# Mutations at a minibinder interface with a CotY/CotZ spore coat protein

Target, a CotY/CotZ family spore coat protein from Gracilibacillus (possibly one domain of it): MRWERKSCICNSMEKLLKEQKQLAGESYQFVCNPYGMDTIPFMLTNSHLCNFRVYGIDENECFSTLIFRIEDMDSDRCCAILTLLKAYDMDGCITDCIQDVYSIKKSDQRITVDLSCFCIITPLPPKFVNRPLPIIEPKY

Starting design, a 90-residue minibinder: GDEELFRSPRNALPRRIAERMARKLRKAAKRVEGNPAEEEALVIRASELGLHLSEPERAFLKIAARRIASSSFFQSLLERVNARVDERLQ

Predicted structure:
Amino acid sequence: MRWERKSCICNSMEKLLKEQKQLAGESYQFVCNPYGMDTIPFMLTNSHLCNFRVYGIDENECFSTLIFRIEDMDSDRCCAILTLLKAYDMDGCITDCIQDVYSIKKSDQRITVDLSCFCIITPLPPKFVNRPLPIIEPKY
Amino acid sequence: GDEELFRSPRNALPRRIAERMARKLRKAAKRVEGNPAEEEALVIRASELGLHLSEPERAFLKIAARRIASSSFFQSLLERVNARVDERLQ
Repeated sequence: MRWERKSCICNSMEKLLKEQKQLAGESYQFVCNPYGMDTIPFMLTNSHLCNFRVYGIDENECFSTLIFRIEDMDSDRCCAILTLLKAYDMDGCITDCIQDVYSIKKSDQRITVDLSCFCIITPLPPKFVNRPLPIIEPKY
Repeated sequence: GDEELFRSPRNALPRRIAERMARKLRKAAKRVEGNPAEEEALVIRASELGLHLSEPERAFLKIAARRIASSSFFQSLLERVNARVDERLQ
């Protein structure tokens, strides 16, 4: 057997998926949940210290992202299904600059990845997901 | 991303968000100064935004807004916003 152990990244992603499931379960237990959190967004970085960037299409618009949600994983094969997340700055424009991220939304795009290709997982605050944009002027 | 973003604790997202929010509030405050109805609307809107911020973001916002407060009007507006947010969070 070439491998008998799971990589550090695979084990860490298992824990992140578990924490995400706990977060989602607690969000809907008794009453209308004011927090509404069901996602721990994260970034992935490879051994060359390059952030993993993926292009997707959402509602006929091309976008790129560095931010993902884990949907499921096969721990034995160290493979995961990820949803591409769209990041928005405070002006409501799509951004892939992490310094500018204010709000994060799910797209309809999913990918399958080999987690063993990565060496760093960088989680982001769950409160960014579906955070209302900071509109100072009234919409009307 | 940049190595600073990737590895540096000094690039905390809450601090950057708070600094940008403070500048947006100052700009909005200058636009509504002298119009009481619009001043009240800004206070209400800003307090609603404050409720969607994390605790670190709100804490940094108070610091950042104080640092750039150049007028007594902006300072009084910030006190009104902070009071409404604190009331809603208790």

The site consisted mostly of target loops, notably the stretch from Arg131 to Ile136, together with Met90, Asp91, the strand residue Tyr102 and the helical residues Ile98, Gln99 and Phe128. The starting binder met it chiefly through helices 2 and 3. All structures and binding outcomes described here were computed, and none came from an assay. Each step was compared with the parent, meaning the best design up to that point.

## Early helix 2 and the two ends of helix 3

In step 1, the binder took on L13K, and the predicted result was an improvement in binding. Leu13, in helix 2, had packed against target Phe128, whereas lysine formed hydrogen bonds to the backbone of target Ile98 and Val101. Its flexible chain and terminal amine probably suited these exposed carbonyls, which leucine could not engage.

Elsewhere, binder Ile17 gained packing on target Met90, binder Leu49 on target Pro132, and binder Arg45 bonded to the backbone of target Leu133. Binder Arg16 stopped packing on target Gln99. L13K was carried forward.

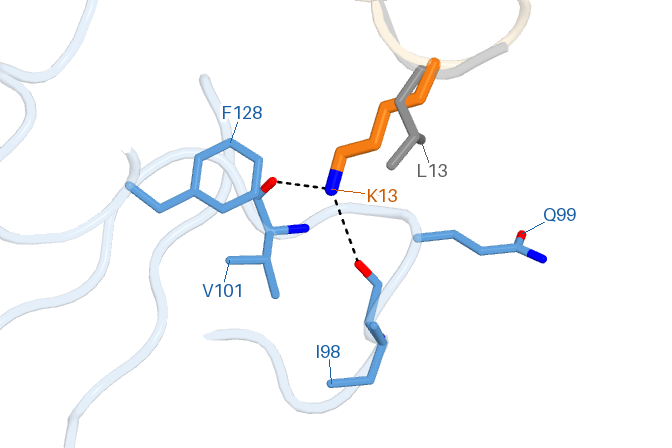
L13K near target Ile98, Gln99, Val101 and Phe128, with the old side chain in gray, the new one in orange and target residues in blue. Each close-up shows one of several predicted models, with close polar atoms joined by dashes; the text counts only contacts that most of the models share.

Step 2 combined E38Q and L51F in helix 3, and the computed verdict was improved binding. Glu38 had made no stable contact, and glutamine only brushed target Pro138. Leu51 had grazed target Tyr35, whereas phenylalanine packed against it. Contact between aromatic rings was a plausible source of the gain, although neither mutation was tested alone. Both entered the parent.

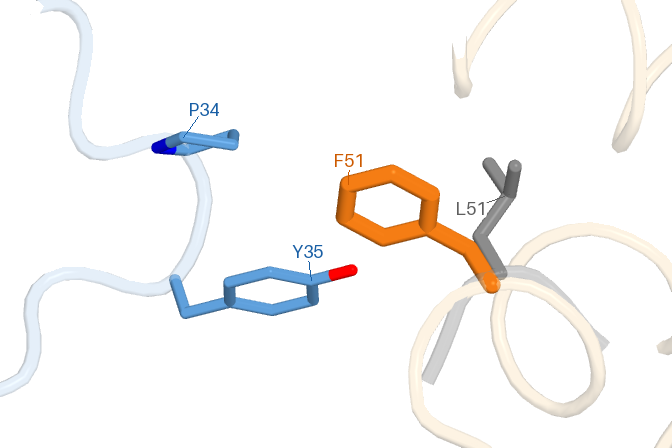
L51F beside target Pro34 and Tyr35.

## Contacts around target Arg131, Pro132 and Tyr102

Step 3 introduced H52Q, and prediction placed it far below the parent. His52, in helix 3, had packed against target Tyr35, Arg131 and Pro132, with a backbone hydrogen bond to Arg131. The glutamine variant could not be positioned reliably on the target. Glutamine retained polarity but lacked a flat ring, suggesting that the ring's packing mattered here.

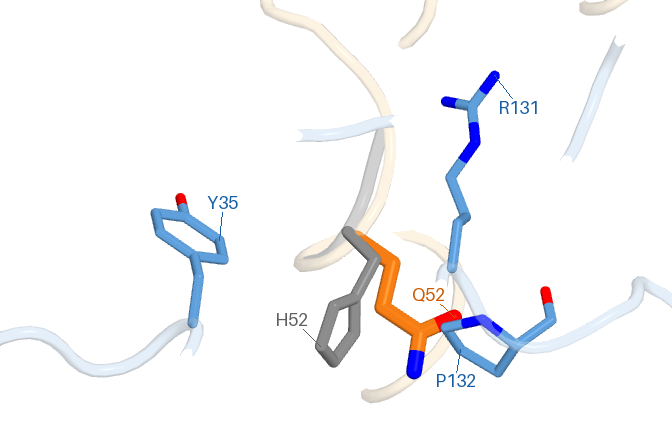
H52Q, overlaid on the parent's pose, with target Tyr35, Arg131 and Pro132.

With I17Y included in step 4, the binder was expected to underperform the parent by a wide margin. Ile17 had rested on target Met90 and Tyr102 from helix 2, and with tyrosine no dependable binding arrangement emerged. The larger, rigid side chain may not have fitted the space between the partners.

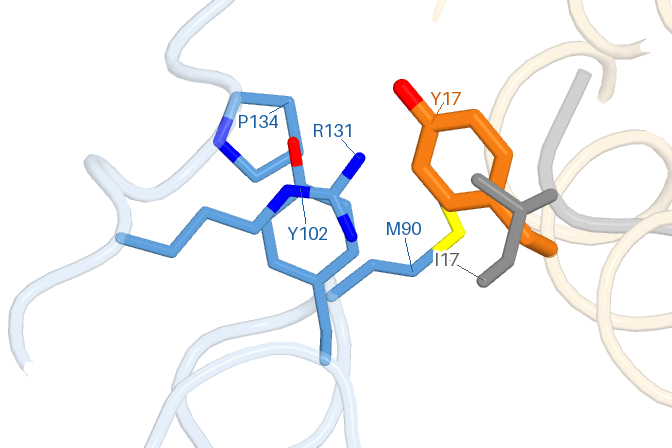
I17Y among target Met90, Tyr102, Arg131 and Pro134.

Binding was examined for E48R with L89I in step 5, and the prediction was a large loss. Glu48, in helix 3, had lightly touched target Pro132, while arginine held no lasting contact. Position 89, in helix 5, made no stable contact with either side chain.

Binder Lys13 gained packing on target Phe128, but binder Arg45, Leu49 and Leu53 lost their contacts with target Leu133, Pro132 and Tyr102, respectively. The charge reversal may have unsettled helix 3, though its effect could not be separated from that of L89I.

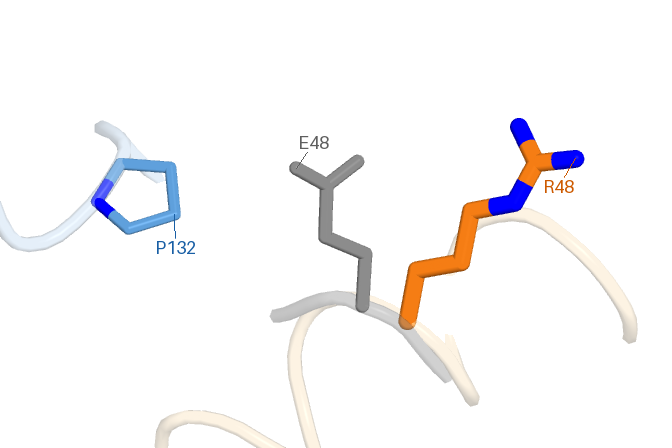
E48R near target Pro132.

When the binder took on L49E and R58S in step 6, the modelled result was a severe loss of binding. Leu49, in helix 3, had packed against target Pro132, Pro134 and Ile136. Arg58, in helix 4, had lain near the similarly charged target Lys127. The variant had no convincing placement. Burying a carboxylate against a nonpolar surface probably cost more than any relief of repulsion could repay, but the mutations were only tested together.

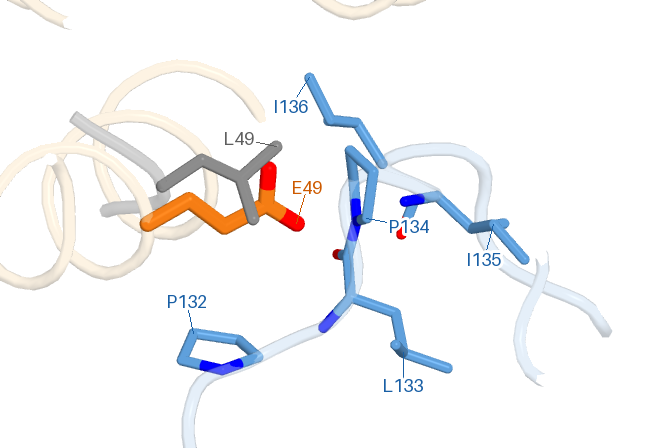
L49E with the target segment from Pro132 to Ile136.

## The face of helix 2

For R20I in step 7, the predicted verdict was weaker binding. Arg20 had both packed on target Met90 and formed a salt bridge with target Asp91. Isoleucine kept only the packing, so the missing charge pair was a likely cause. Binder Arg16 also lost its hydrogen bond to the backbone of target Gln99, and binder His52 its packing on target Tyr35.

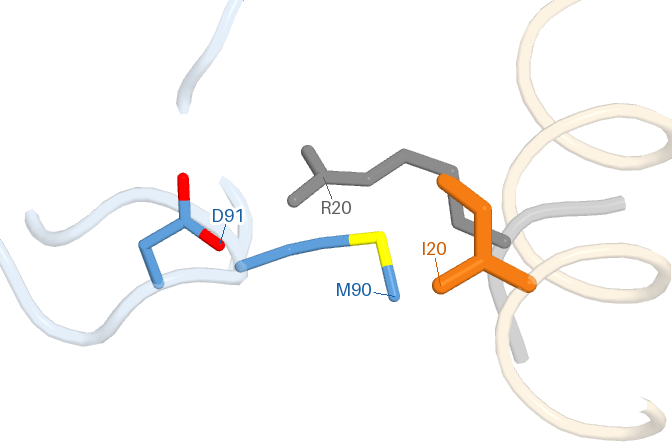
R20I beside target Met90 and Asp91.

In step 8, I17F ranked far below the parent in predicted binding. The isoleucine's packing on target Met90 and Tyr102 gave way to an uncertain binding mode. Phenylalanine lacks the hydroxyl of tyrosine, so that group alone was unlikely to explain the result of step 4.

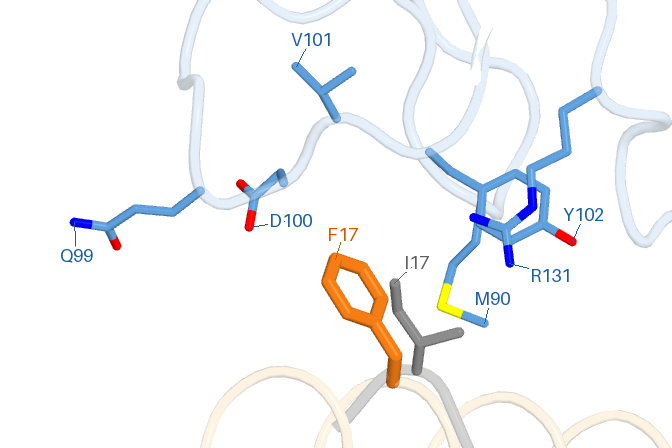
I17F with target Met90, Gln99, Asp100, Val101, Tyr102 and Arg131.

Carrying V32M in step 9, the binder was expected to track the parent closely. Val32 had no persistent contact, and the longer methionine just reached target Ile136, Glu137 and Pro138. Binder Leu42 gained packing on target Ile136, while binder His52 lost it on target Tyr35. Glancing contacts at this edge apparently added little, and the parent was retained.

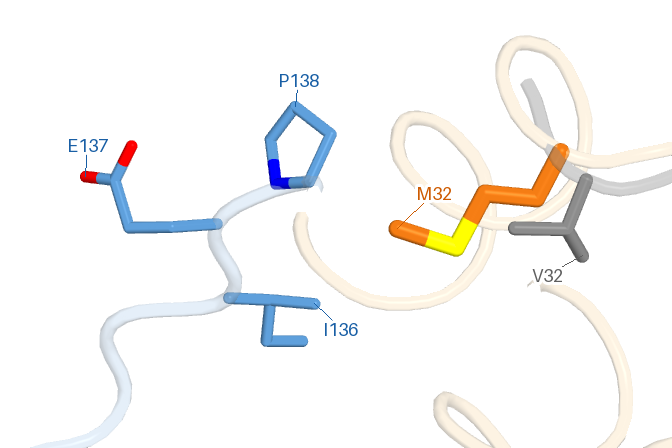
V32M near target Ile136, Glu137 and Pro138.

## Contacts at target Tyr35, Pro134 and Arg131

Step 10 examined F51I, and the computed result was a large loss relative to the parent. Phe51 had packed on target Tyr35, but the isoleucine variant found no well-defined position. With the slight contact made by the original leucine, this suggested that an aromatic ring reached the tyrosine better than an aliphatic chain. Isoleucine's branching near the backbone may also have strained helix 3.

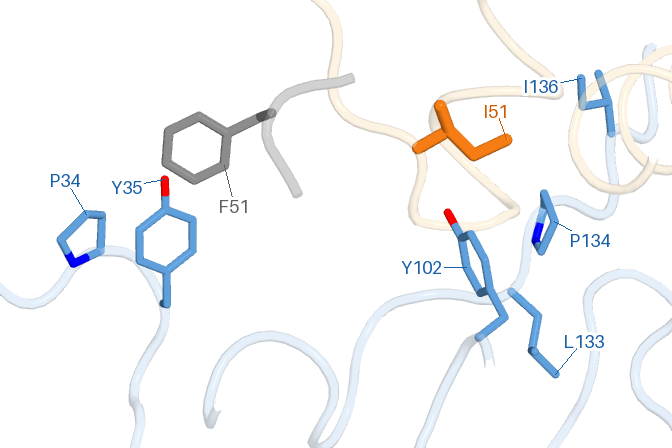
F51I, overlaid on the parent's pose, with target Pro34, Tyr35, Tyr102, Leu133, Pro134 and Ile136.

Giving the binder K24Y in step 11 was predicted to weaken binding sharply. In the parent, Lys24 of helix 2 lay against target Pro134; with tyrosine, the complex could not be modelled with confidence. A lysine can pack through its hydrocarbon stem while turning its charge toward solvent, and a rigid ring may have been unable to follow that path.

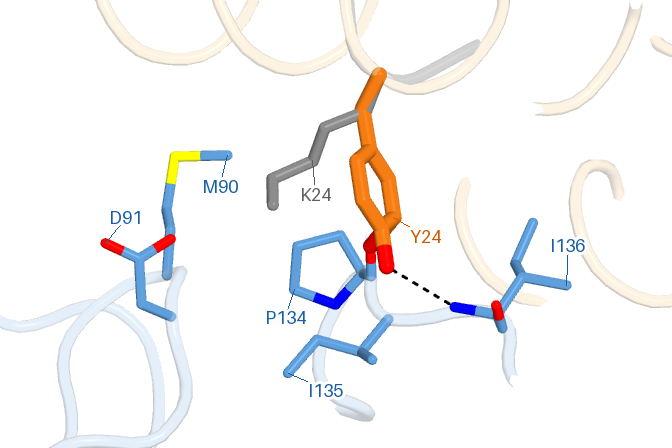
K24Y with target Met90, Asp91, Pro134, Ile135 and Ile136.

The modelled verdict on E57Y in step 12 was much poorer binding. Glu57, in helix 4, had formed a salt bridge with target Arg131, and the variant lacked a trustworthy pose. Tyrosine removed the complementary charge and added bulk, either of which could have been responsible.

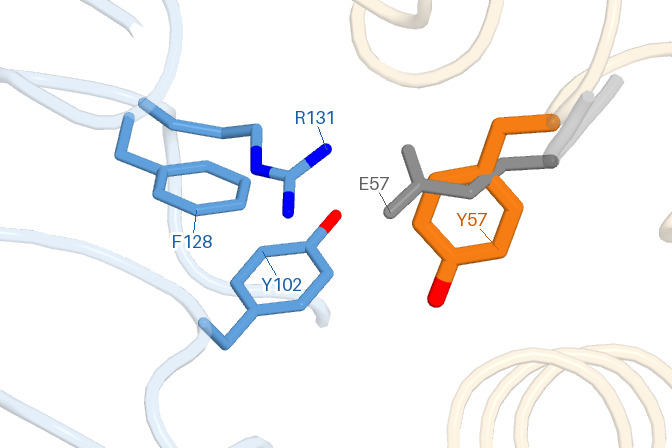
E57Y, overlaid on the parent's pose, with target Tyr102, Phe128 and Arg131.

## The surfaces of target Met90 and Ile136

Prediction placed R20L, in step 13, far below the parent. Like isoleucine, leucine kept the packing on target Met90 but gave up the salt bridge with target Asp91. Binder Met21 and Lys24 gained contact with target Ile136 as binder Ala28 lost it. Binder Lys24 also left target Pro134, and binder His52 left target Tyr35. Both mutations at position 20 pointed to a need for the charge, although the contacts did not clearly explain why leucine fared worse.

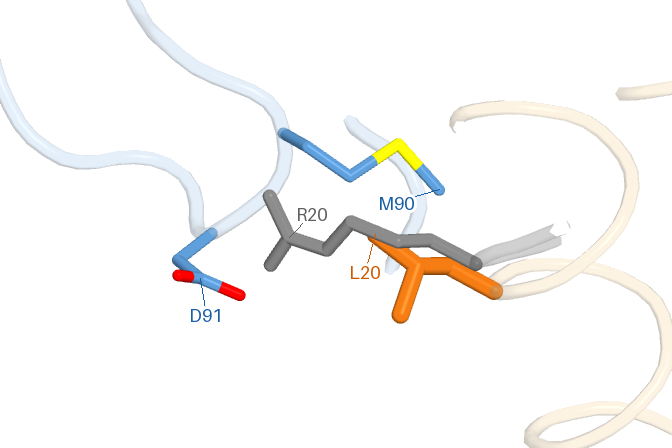
R20L beside target Met90 and Asp91.

With L42F in step 14, the binder was expected to perform about as well as the parent. Leu42, in helix 3, had only skimmed target Ile136, and phenylalanine packed against it. The closer contact brought no evident benefit, perhaps because binder Ala28 and Leu49 already covered that residue. The mutation was not kept.

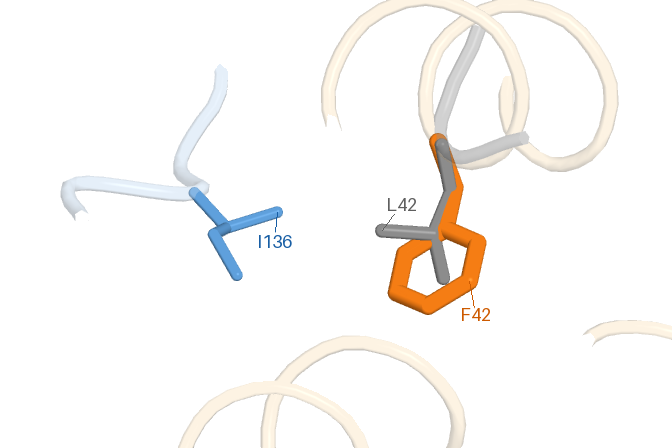
L42F beside target Ile136.

Binding was examined for I17L in step 15, and the prediction was a large loss. Where isoleucine had packed on target Met90 and Tyr102, leucine yielded no reliable complex. The two residues have the same size and similar hydrophobicity, so the position appeared sensitive to where the side chain branched.

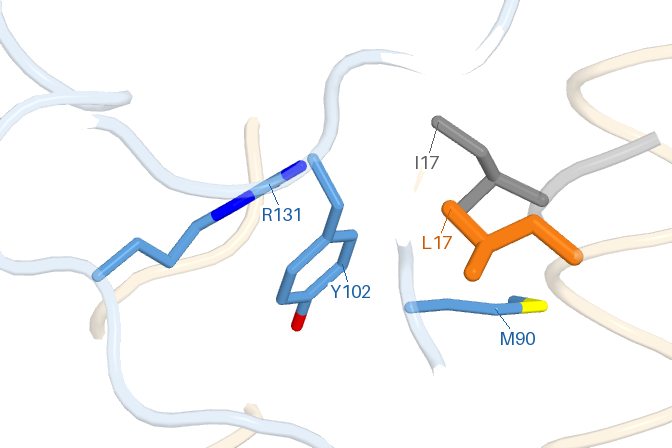
I17L with target Met90, Tyr102 and Arg131.

When the binder took on I17K in step 16, the computed result was a steep drop in binding. The placement again became uncertain, leaving no contacts to compare with isoleucine's. Lysine would have brought a charge to the largely nonpolar patch of target Met90 and Tyr102. Taken together, the mutations at position 17 suggested a close fit to isoleucine's particular shape.

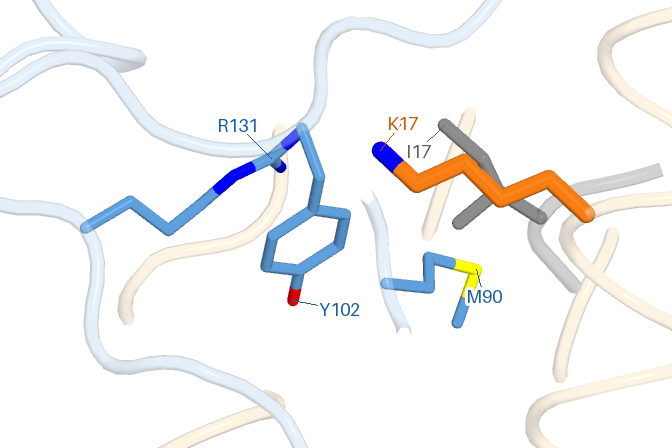
I17K, overlaid on the parent's pose, with target Met90, Tyr102 and Arg131.

## The loop around target Asn130 and the contact at Gln99

For H52W in step 17, the predicted verdict was stronger binding. Tryptophan preserved the histidine's packing on target Tyr35, Arg131 and Pro132 and the backbone hydrogen bond to Arg131, and it extended to target Asn130. Neighboring binder Phe51 gained a backbone hydrogen bond to target Tyr35. In light of H52Q, this position seemed to favor a ring, with the broader indole covering more of the loop. H52W entered the parent.

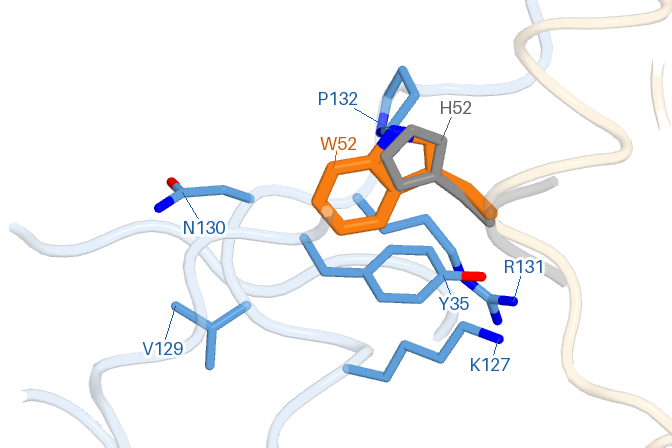
H52W with target Tyr35, Lys127, Val129, Asn130, Arg131 and Pro132.

Step 18 paired R16F with E48A, and prediction placed the variant far below the parent. Arg16 had donated a hydrogen bond to the backbone of target Gln99, and Glu48 had brushed target Pro132. Neither replacement made a stable contact. The binder shifted on the target, its Trp52 losing target Asn130 and its Leu53 losing target Tyr102. Removal of the hydrogen bond was a plausible cause, but both variants that altered Glu48 fared poorly, and neither isolated its role.

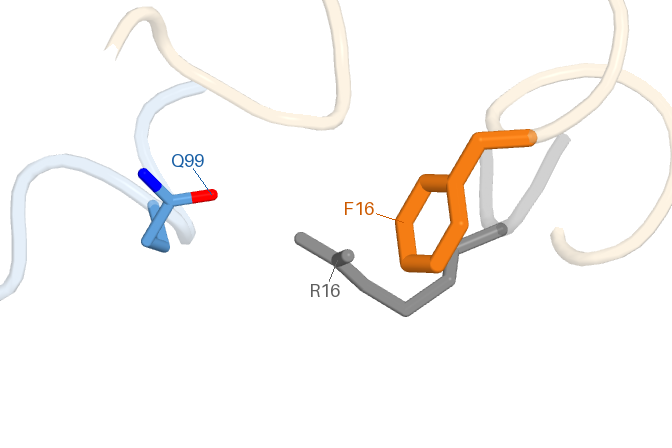
R16F near target Gln99.

## The resulting complex

The best design came from step 17 and carried L13K, E38Q, L51F and H52W. Its predicted binding was far better than that of the starting design, and its interface was modelled with confidence. In this model, binder Gln38 also formed a hydrogen bond to the backbone of target Lys139.

Final sequence: GDEELFRSPRNAKPRRIAERMARKLRKAAKRVEGNPAQEEALVIRASELGFWLSEPERAFLKIAARRIASSSFFQSLLERVNARVDERLQ

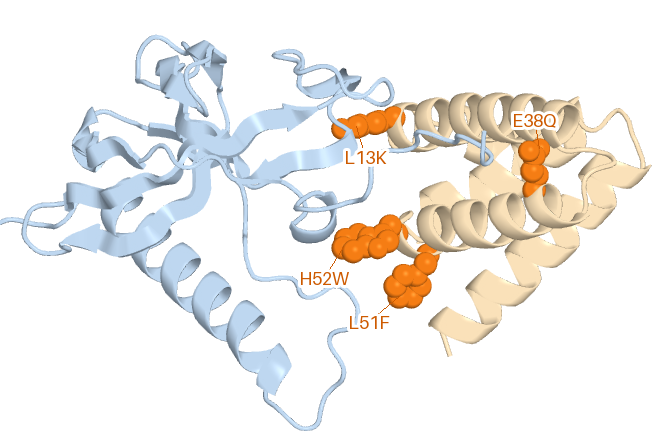
The whole final complex, with the target in pale blue, the binder in pale orange and side chains that differ from the start as orange spheres.

## What the target favors

The predictions favored closely fitted packing: isoleucine at binder position 17 against target Met90 and Tyr102, and aromatic rings at 51 and 52 against target Tyr35 and the Asn130–Pro132 loop. They also supported keeping nonpolar Leu49 on target Pro132, Pro134 and Ile136, on evidence from a paired mutation, and flexible Lys24 on target Pro134.

Around this core, the models favored binder Lys13 donating hydrogen bonds to the target backbone, and salt bridges from binder Arg20 to target Asp91 and from binder Glu57 to target Arg131. Binder Arg16 and Glu48 appeared worth retaining, though neither was tested alone.

The predictions argued against reshaping position 17, removing the rings at 51 or 52, placing tyrosine at 24, or trading either salt bridge for an uncharged side chain. Extra hydrophobic bulk near target Ile136, at binder position 32 or 42, was tolerated but brought no predicted gain.